Q: The target is ABR248Wp from Eremothecium, possibly just one domain of it: MGLLKINYQARMKVIIVTGASRGIGAATVDRLCSTPEVVVVGVARAETKLQELKARHGKKFDYVVGDVTDERVVQAVIDKVSSGYGRLDAVVANAGVAGHERIEDADIKEWRRLFEINLFSVVNLASKALPLLRKSQGAFLVVSSMLSQMGVPAVATYASSKIALNHFAMILAMEEPEIRTIALDPGVAQTDMLTDGLNAADQAAGTQDNAAREMMRHVRVASPDEPGTVLAALAAKGIPEELNGKFVVYDSEELAAYTKL

The starting binder is a nanobody: QVQLQESGGGLVQAGGSLRLSCAASGRTSGIHYLAWFRQTPGKEREFVAAIRWIGGELLYADSVKGRLTISRGNAKNTVSLQMNVLKPDDTAVYYCAAVEVFSGKVKAYWGQGTQVTVSS

The two are predicted to dock like this:
Amino acid sequence: MGLLKINYQARMKVIIVTGASRGIGAATVDRLCSTPEVVVVGVARAETKLQELKARHGKKFDYVVGDVTDERVVQAVIDKVSSGYGRLDAVVANAGVAGHERIEDADIKEWRRLFEINLFSVVNLASKALPLLRKSQGAFLVVSSMLSQMGVPAVATYASSKIALNHFAMILAMEEPEIRTIALDPGVAQTDMLTDGLNAADQAAGTQDNAAREMMRHVRVASPDEPGTVLAALAAKGIPEELNGKFVVYDSEELAAYTKL
Amino acid sequence: QVQLQESGGGLVQAGGSLRLSCAASGRTSGIHYLAWFRQTPGKEREFVAAIRWIGGELLYADSVKGRLTISRGNAKNTVSLQMNVLKPDDTAVYYCAAVEVFSGKVKAYWGQGTQVTVSS
């Protein structure tokens, strides 16, 4: 009995997912909760959506309702993991918002809000999670964006927050030898921008780019399940050493082993 | 502005092969896709194949699947179009394009084109 309890608890994995109520976050939760010996603690503002996930996954899913920018919410998540499960194996820092405005029209209050959500909440969560992650030799995954690598007008706030996340993940890996990190482009943020472009192009009469607009109809719109499965696999199986601290696109060949969980 | 230079066109017999190349230079930081299009006289340019610049997602028109393959070239900022089992209907001017997607708009920047002629 005692040896079986020790082995059972040593095999259980506990994973925090922020932005858990929709999109990639919800898909990540669904995949993790379908995996034996994995428990997820979700964080999101939408209580009804979190209740739906709880109803679907039962004991495999627990949650805290709140905003990741609220330090009390982040502390409550850490406390629930610590007191309820006694371990933390991974964090999927997925909560985020998009921003779209030209720099000449910048609203500094919106810049602050976006950075609070996309960057500062992740820093706060990481700092509070580290004691538990060290013990488990765990993983810290940040959801980034390919826009961090591109010069695209009107995405300065969003892209700046995501390039900062990439660098944060790299430094965290350097500081914490027991922990691995990755910054992942889930493709979905670019897909949202592409979808908006397709809708506007369909309505833009007289454009000289009809051929390019037709090309965009061939773009595969990945469901949240695709990047969600990659995040779930990295969280549950661990980040490979060669990707530690790096920015990677979810559908790259380097992640071929992580397309299933 | 991005500049695009195609090469590799020419005359080939039906059933034969050609490899087209496109080099991108200048302002490349906004490129979302590099793509191949083709155009016959009197018709609009039609999409052939594209590669997403970051991450490498591949797109193909239905008419060319299995015969034409887009890939990154050996040189920096290049893409290639391998064209196999060519048909007379593949005769066209082939254009490389840099496709930018921004704020509800799709913008293409075009090369000068390279002629492919497939004899029967």

Where do they meet?

A: The binder's CDR loops and framework cover a largely helical site, including target Met146, Met150, Met215 and Met216, with Asp251 on a nearby loop. Numbering runs sequentially along each chain, without an antibody scheme. All structures and outcomes here are computed, not measured.

Q: Does Ser29→Phe in the binder give the target a stronger partner?

A: Yes, a stronger one is predicted, and it becomes the working design. This CDR1 position keeps its backbone hydrogen bond to target Gly151 and now also rests against that glycine, whose exposed backbone plausibly suits a flat ring.

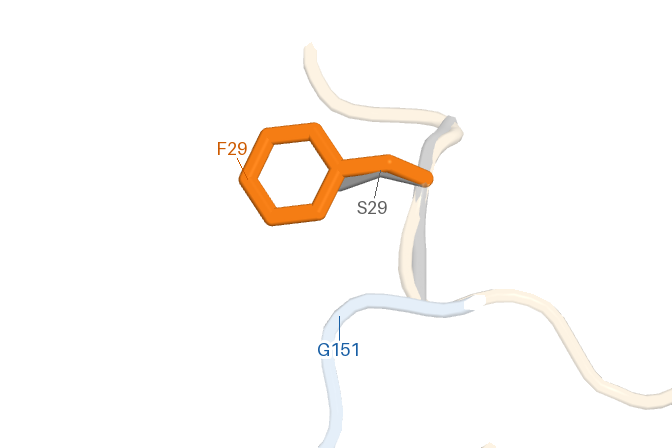
Ser29→Phe beside target Gly151, with the old side chain gray, the new one orange and the target blue. Only one of the repeated predictions is pictured each time, with dashes for its possible hydrogen bonds; the discussion ignores those that don't recur across predictions.

Q: How would you sort Ser103→Gly, Gly104→Ser, Lys105→Gly and Ala108→Val together: stronger, weaker or no change?

A: Much weaker, as modelled. CDR3 loses Ser103's hydrogen bond to target His100, and binder Phe29 loses its backbone bond. No single replacement can be blamed.

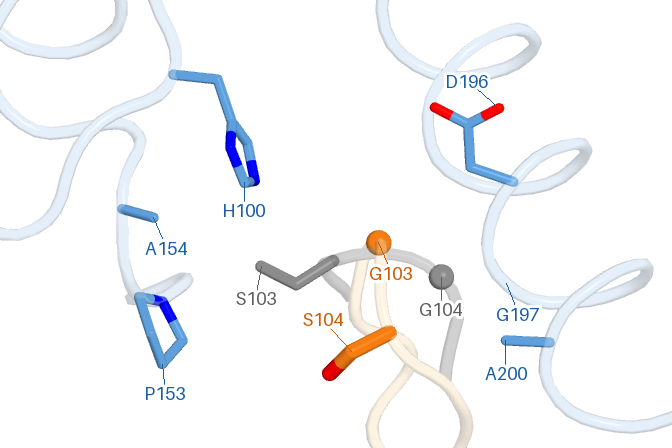
Ser103→Gly and Gly104→Ser near target His100, Gly197 and Ala200.

Q: Do Leu58→Lys, Phe102→Tyr and Lys105→Arg gain or lose affinity?

A: They gain predicted affinity, and all three join the working design. Binder Tyr102 still lies against target Pro153, though no longer Val152, while binder Val106 picks up target Arg213. Neither new basic residue makes a lasting contact, so the cause is unclear.

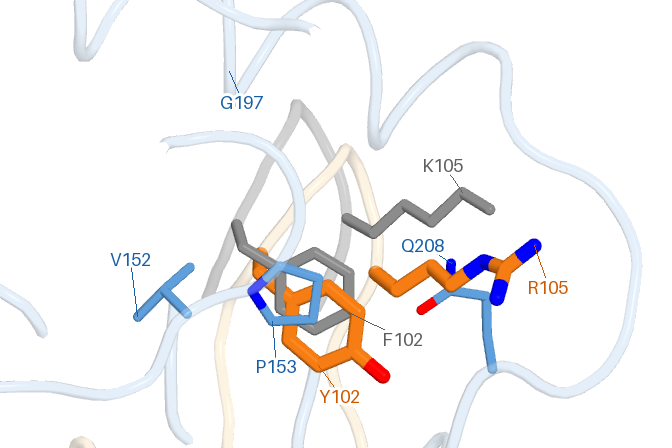
Phe102→Tyr and Lys105→Arg with target Val152, Pro153, Gly197 and Gln208.

Q: How do Leu59→Phe, Ser103→Arg and Gly104→Asp alter recognition?

A: Predicted recognition worsens sharply, with no reliable placement of the binder. Its Leu59 normally fits against target His218 and Val219, and its Ser103 bonds to target His100. Added bulk or charge may disrupt those fits.

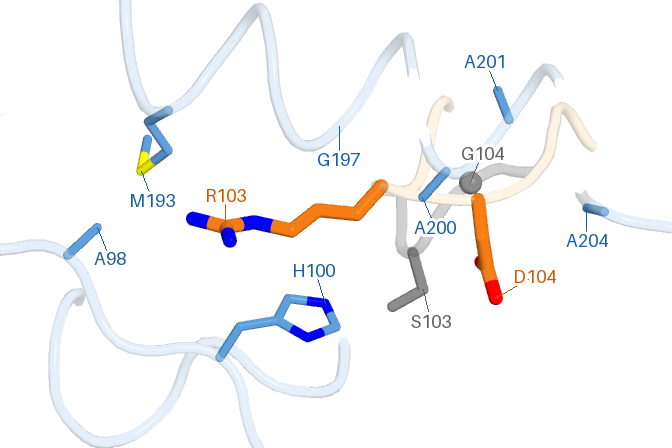
Ser103→Arg and Gly104→Asp laid onto the earlier pose, near target His100, Gly197 and Ala200.

Q: Would His32→Asn alone bind more weakly or more strongly than the working design?

A: Far more weakly, the prediction says. The smaller CDR1 side chain only grazes target Met150, where histidine sits snugly. Binder Phe29 also loses its backbone bond, suggesting that the loop shifts in this background.

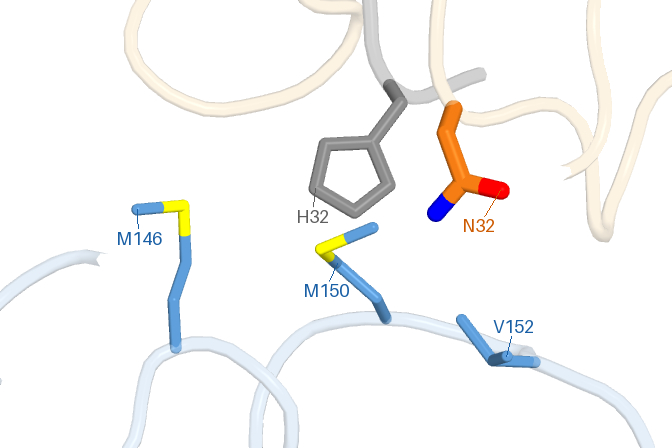
His32→Asn beside target Met146, Met150 and Val152.

Q: Do His32→Tyr, Ala50→Trp, Gly55→Trp and Arg105→Ser make a stronger partner?

A: No, a much weaker one is predicted, without a dependable binding arrangement. Binder Ala50 sits against target Met215 and binder Gly55 skims target Val249, so tryptophans may not fit, though this round cannot isolate that.

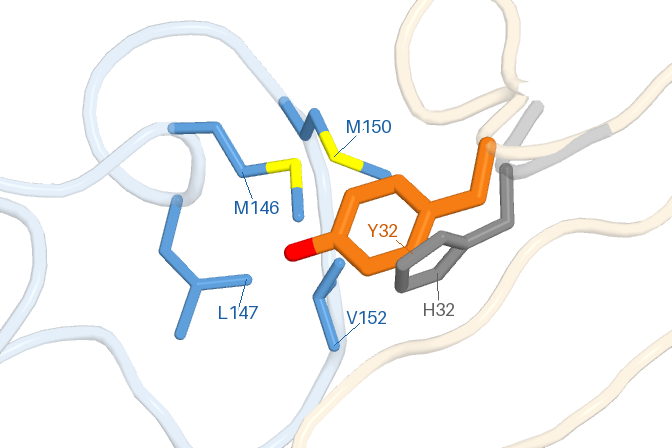
His32→Tyr laid onto the earlier pose, near target Met146 and Met150.

Q: Where do His32→Asn, Tyr102→Phe, Arg105→Lys and Val106→Ile fall: stronger, weaker or unchanged?

A: Much weaker, by prediction. Binder Ile106 adds contact with target Leu198 and a backbone hydrogen bond to target Gln208, and binder Asn32 stays against target Met150. Yet binder Phe29's bond disappears again, so local gains may be outweighed elsewhere.

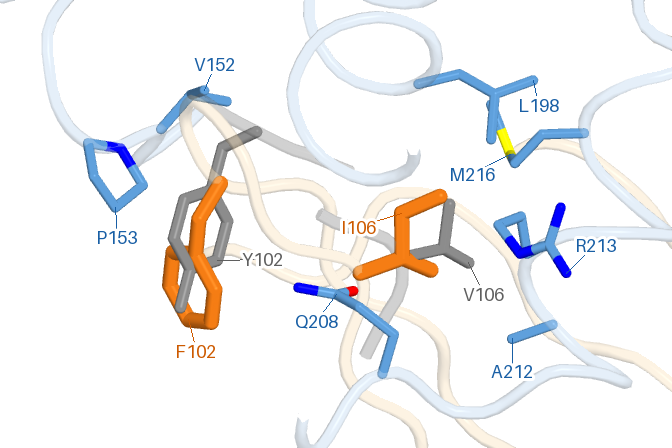
Val106→Ile and Tyr102→Phe among target Pro153, Leu198, Gln208 and Met216.

Q: Is affinity gained or lost with Gly30→Ala, Tyr102→Asp and Gly104→Tyr?

A: Neither; predicted affinity is about the same, so the working design stands. Binder Ala30 remains peripheral and Asp102 still meets target Pro153. Binder Tyr104 reaches target His100 and Ala154, perhaps offset by framework Phe37 leaving target Ala212.

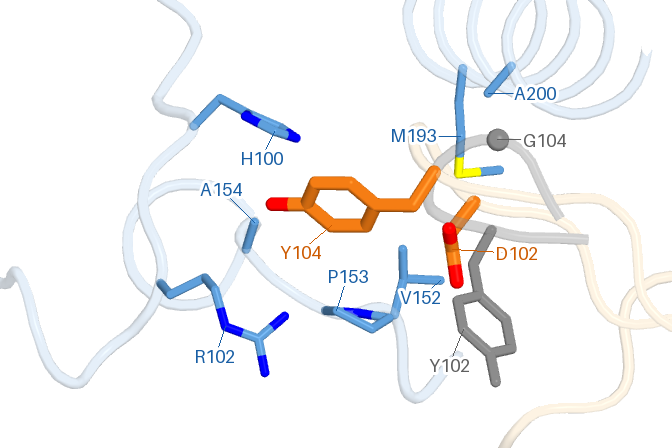
Gly104→Tyr and Tyr102→Asp near target His100, Pro153 and Ala154.

Q: What do Gly30→Asp, His32→Leu and Arg52→Tyr do to recognition?

A: It deteriorates greatly in the prediction, and no trustworthy pose emerges. Tyrosine cannot reproduce the salt bridge from CDR2's Arg52 to target Asp251, though the CDR1 replacements beside target Met150 may also contribute.

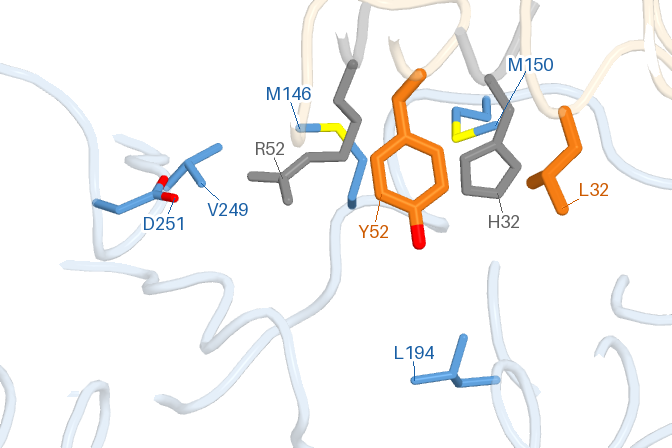
Arg52→Tyr and His32→Leu with target Met146, Met150 and Asp251.

Q: Would Gly30→Pro, Glu57→Tyr, Leu59→Phe and Tyr102→Asn weaken or strengthen binding?

A: They are expected to weaken it severely, leaving the binder's position uncertain. Proline could strain CDR1, or the new CDR2 rings could crowd target Val219, but there are no reliable new contacts to judge from.

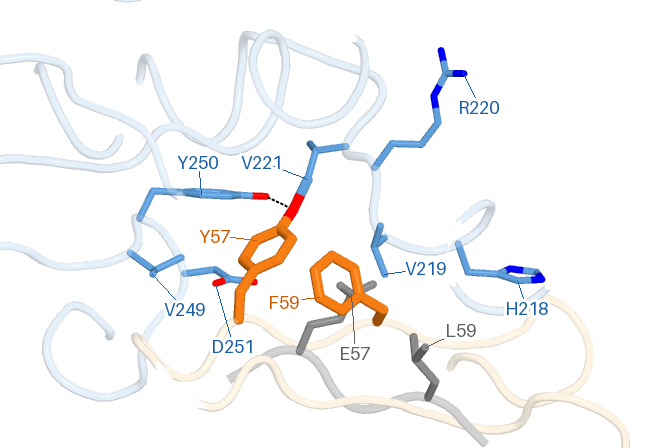
Glu57→Tyr and Leu59→Phe near target His218, Val219, Arg220 and Asp251.

Q: Does Val101→Ile give the target a stronger partner?

A: No, a roughly equivalent one is predicted, and it is not kept. The longer CDR3 side chain retains target Met216 and adds Met193, but binder Ser103 loses its hydrogen bond, possibly an even trade.

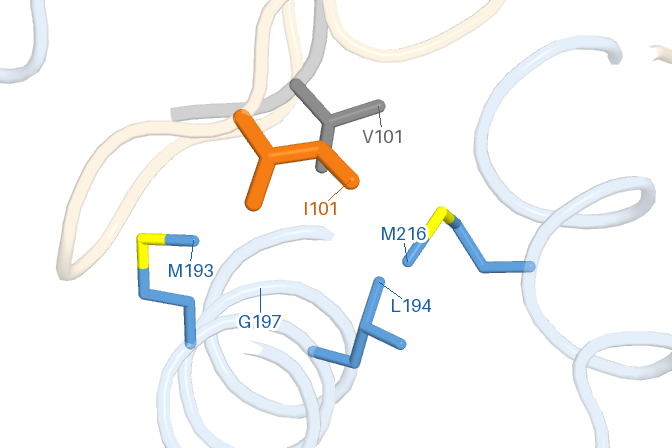
Val101→Ile beside target Met193 and Met216.

Q: Is Arg52→Lys a stronger binder, a weaker one or no different?

A: A much weaker one, as computed. Lysine keeps the positive charge and the contact with target Met146, but loses the salt bridge to target Asp251. Arginine's reach and forked tip seem to matter beyond charge alone.

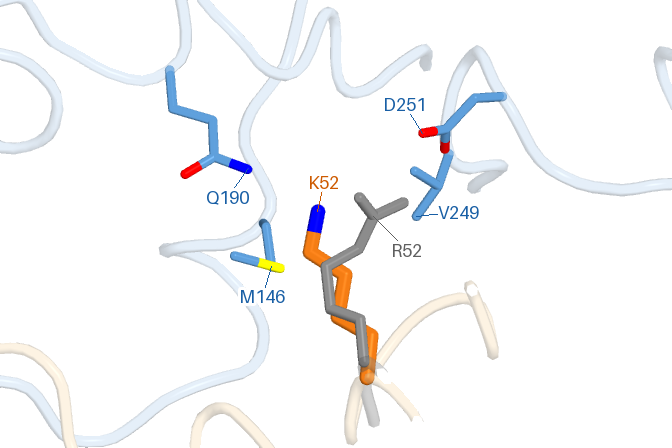
Arg52→Lys with target Met146, Gln190 and Asp251.

Q: Do Phe29→Tyr, Ala35→Pro, Val99→Ile and Tyr102→Leu gain or lose affinity?

A: They lose predicted affinity, though less drastically. Binder Tyr29 and Ile99 preserve the old contacts, but Leu102 only brushes target Pro153. Binder Tyr33 leaves target Met216, and binder Phe37 leaves target Ala212 and Met215, suggesting a poorer seat on that helix.

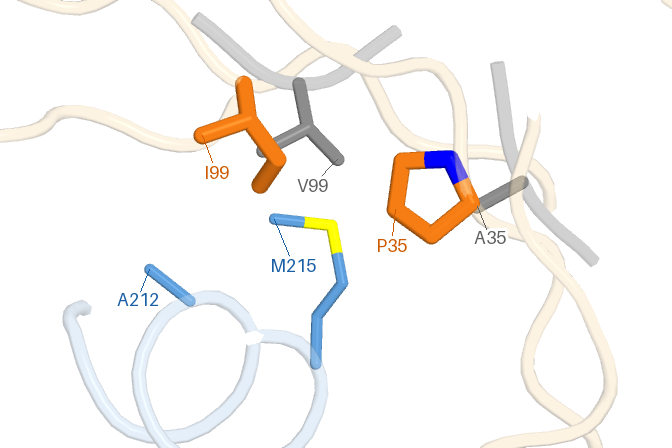
Val99→Ile and Ala35→Pro beside target Ala212 and Met215.

Q: How does Arg52→Ser change recognition?

A: Modelled recognition becomes far worse. Short, neutral serine holds neither target Met146 nor Asp251, and binder Phe29's backbone bond goes too. As with lysine, the missing salt bridge is a likely cause.

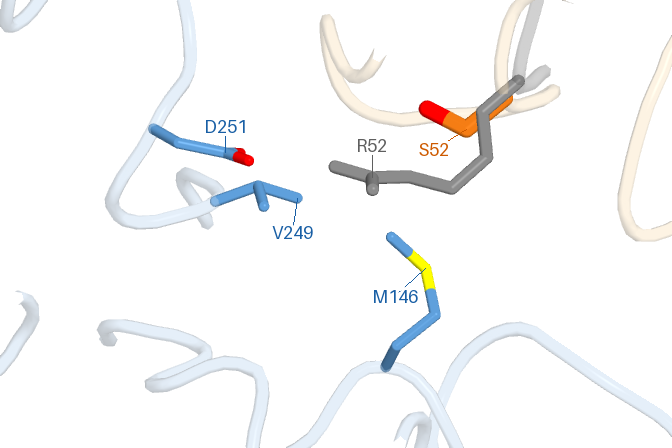
Arg52→Ser with target Met146, Val249 and Asp251.

Q: Would Gly30→Ser, His32→Asn, Glu57→Ala and Ser103→Gly bind more weakly or more strongly?

A: More strongly, by prediction, and all four enter the working design. The new residues make little contact, and the bond to target His100 is lost, but binder Arg52 now lies against target Gln190 and hydrogen-bonds to it. Removing binder Glu57's negative charge near target Asp251 may help, although no round isolates it. His32→Asn, damaging alone, is tolerated in this company.

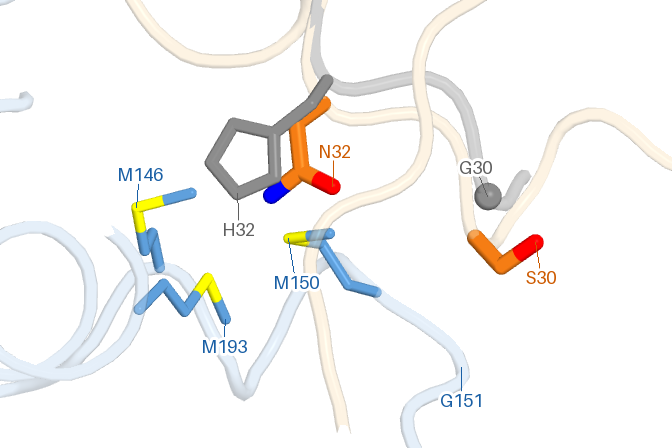
His32→Asn and Gly30→Ser near target Met150, Gly151 and Met193.

Q: Do Ser30→Arg, Ala35→Ser and Arg52→Asp make a stronger partner?

A: No, a far weaker one is predicted, with no credible pose. Aspartate puts a negative charge where binder Arg52 engages target Gln190 and Asp251, so repulsion is plausible, though the other replacements may share the blame.

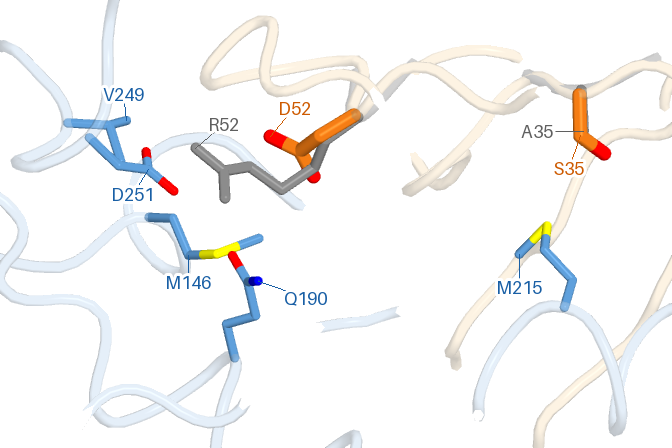
Arg52→Asp and Ala35→Ser laid onto the earlier pose, near target Gln190, Met215 and Asp251.

Q: Which design comes out best overall?

A: The one carrying Ser29→Phe, Gly30→Ser, His32→Asn, Glu57→Ala, Leu58→Lys, Phe102→Tyr, Ser103→Gly and Lys105→Arg. It is predicted to bind far better than the start, with a confidently modelled interface.

Its sequence is: QVQLQESGGGLVQAGGSLRLSCAASGRTFSINYLAWFRQTPGKEREFVAAIRWIGGAKLYADSVKGRLTISRGNAKNTVSLQMNVLKPDDTAVYYCAAVEVYGGRVKAYWGQGTQVTVSS

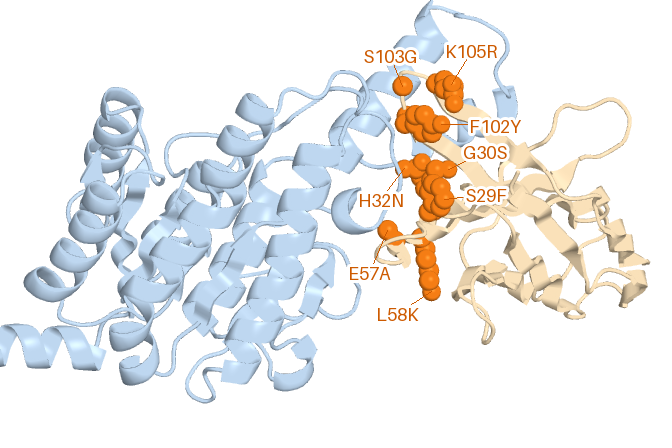
The whole final complex, with the target pale blue, the binder pale orange and side chains differing from the start as orange spheres.

Q: What does this target want from a binder?

A: The predictions favor a hydrophobic cradle around the target stretch from Ala211 to Val219, built from the binder's aromatic Tyr33, Phe37 and Phe47 and aliphatic Ala50, Leu59, Val99, Val101 and Val106. Nearby, they favor binder Ile54 against target Met146 and Met150, and Phe29 against target Gly151 with its backbone bond intact. Binder Tyr102 covers target Pro153, though a ring there appears optional.

On the polar side, they favor arginine at binder position 52, pairing with target Asp251 and Gln190. The best design also has a neutral residue at 57 and Lys58 bridging to target Glu253, which suits this acidic loop.

They argue against replacing Arg52, even with lysine, and against making His32→Asn alone. Bulky rings at binder positions 50, 55 and 59 also look risky, though that evidence comes only from combined replacements.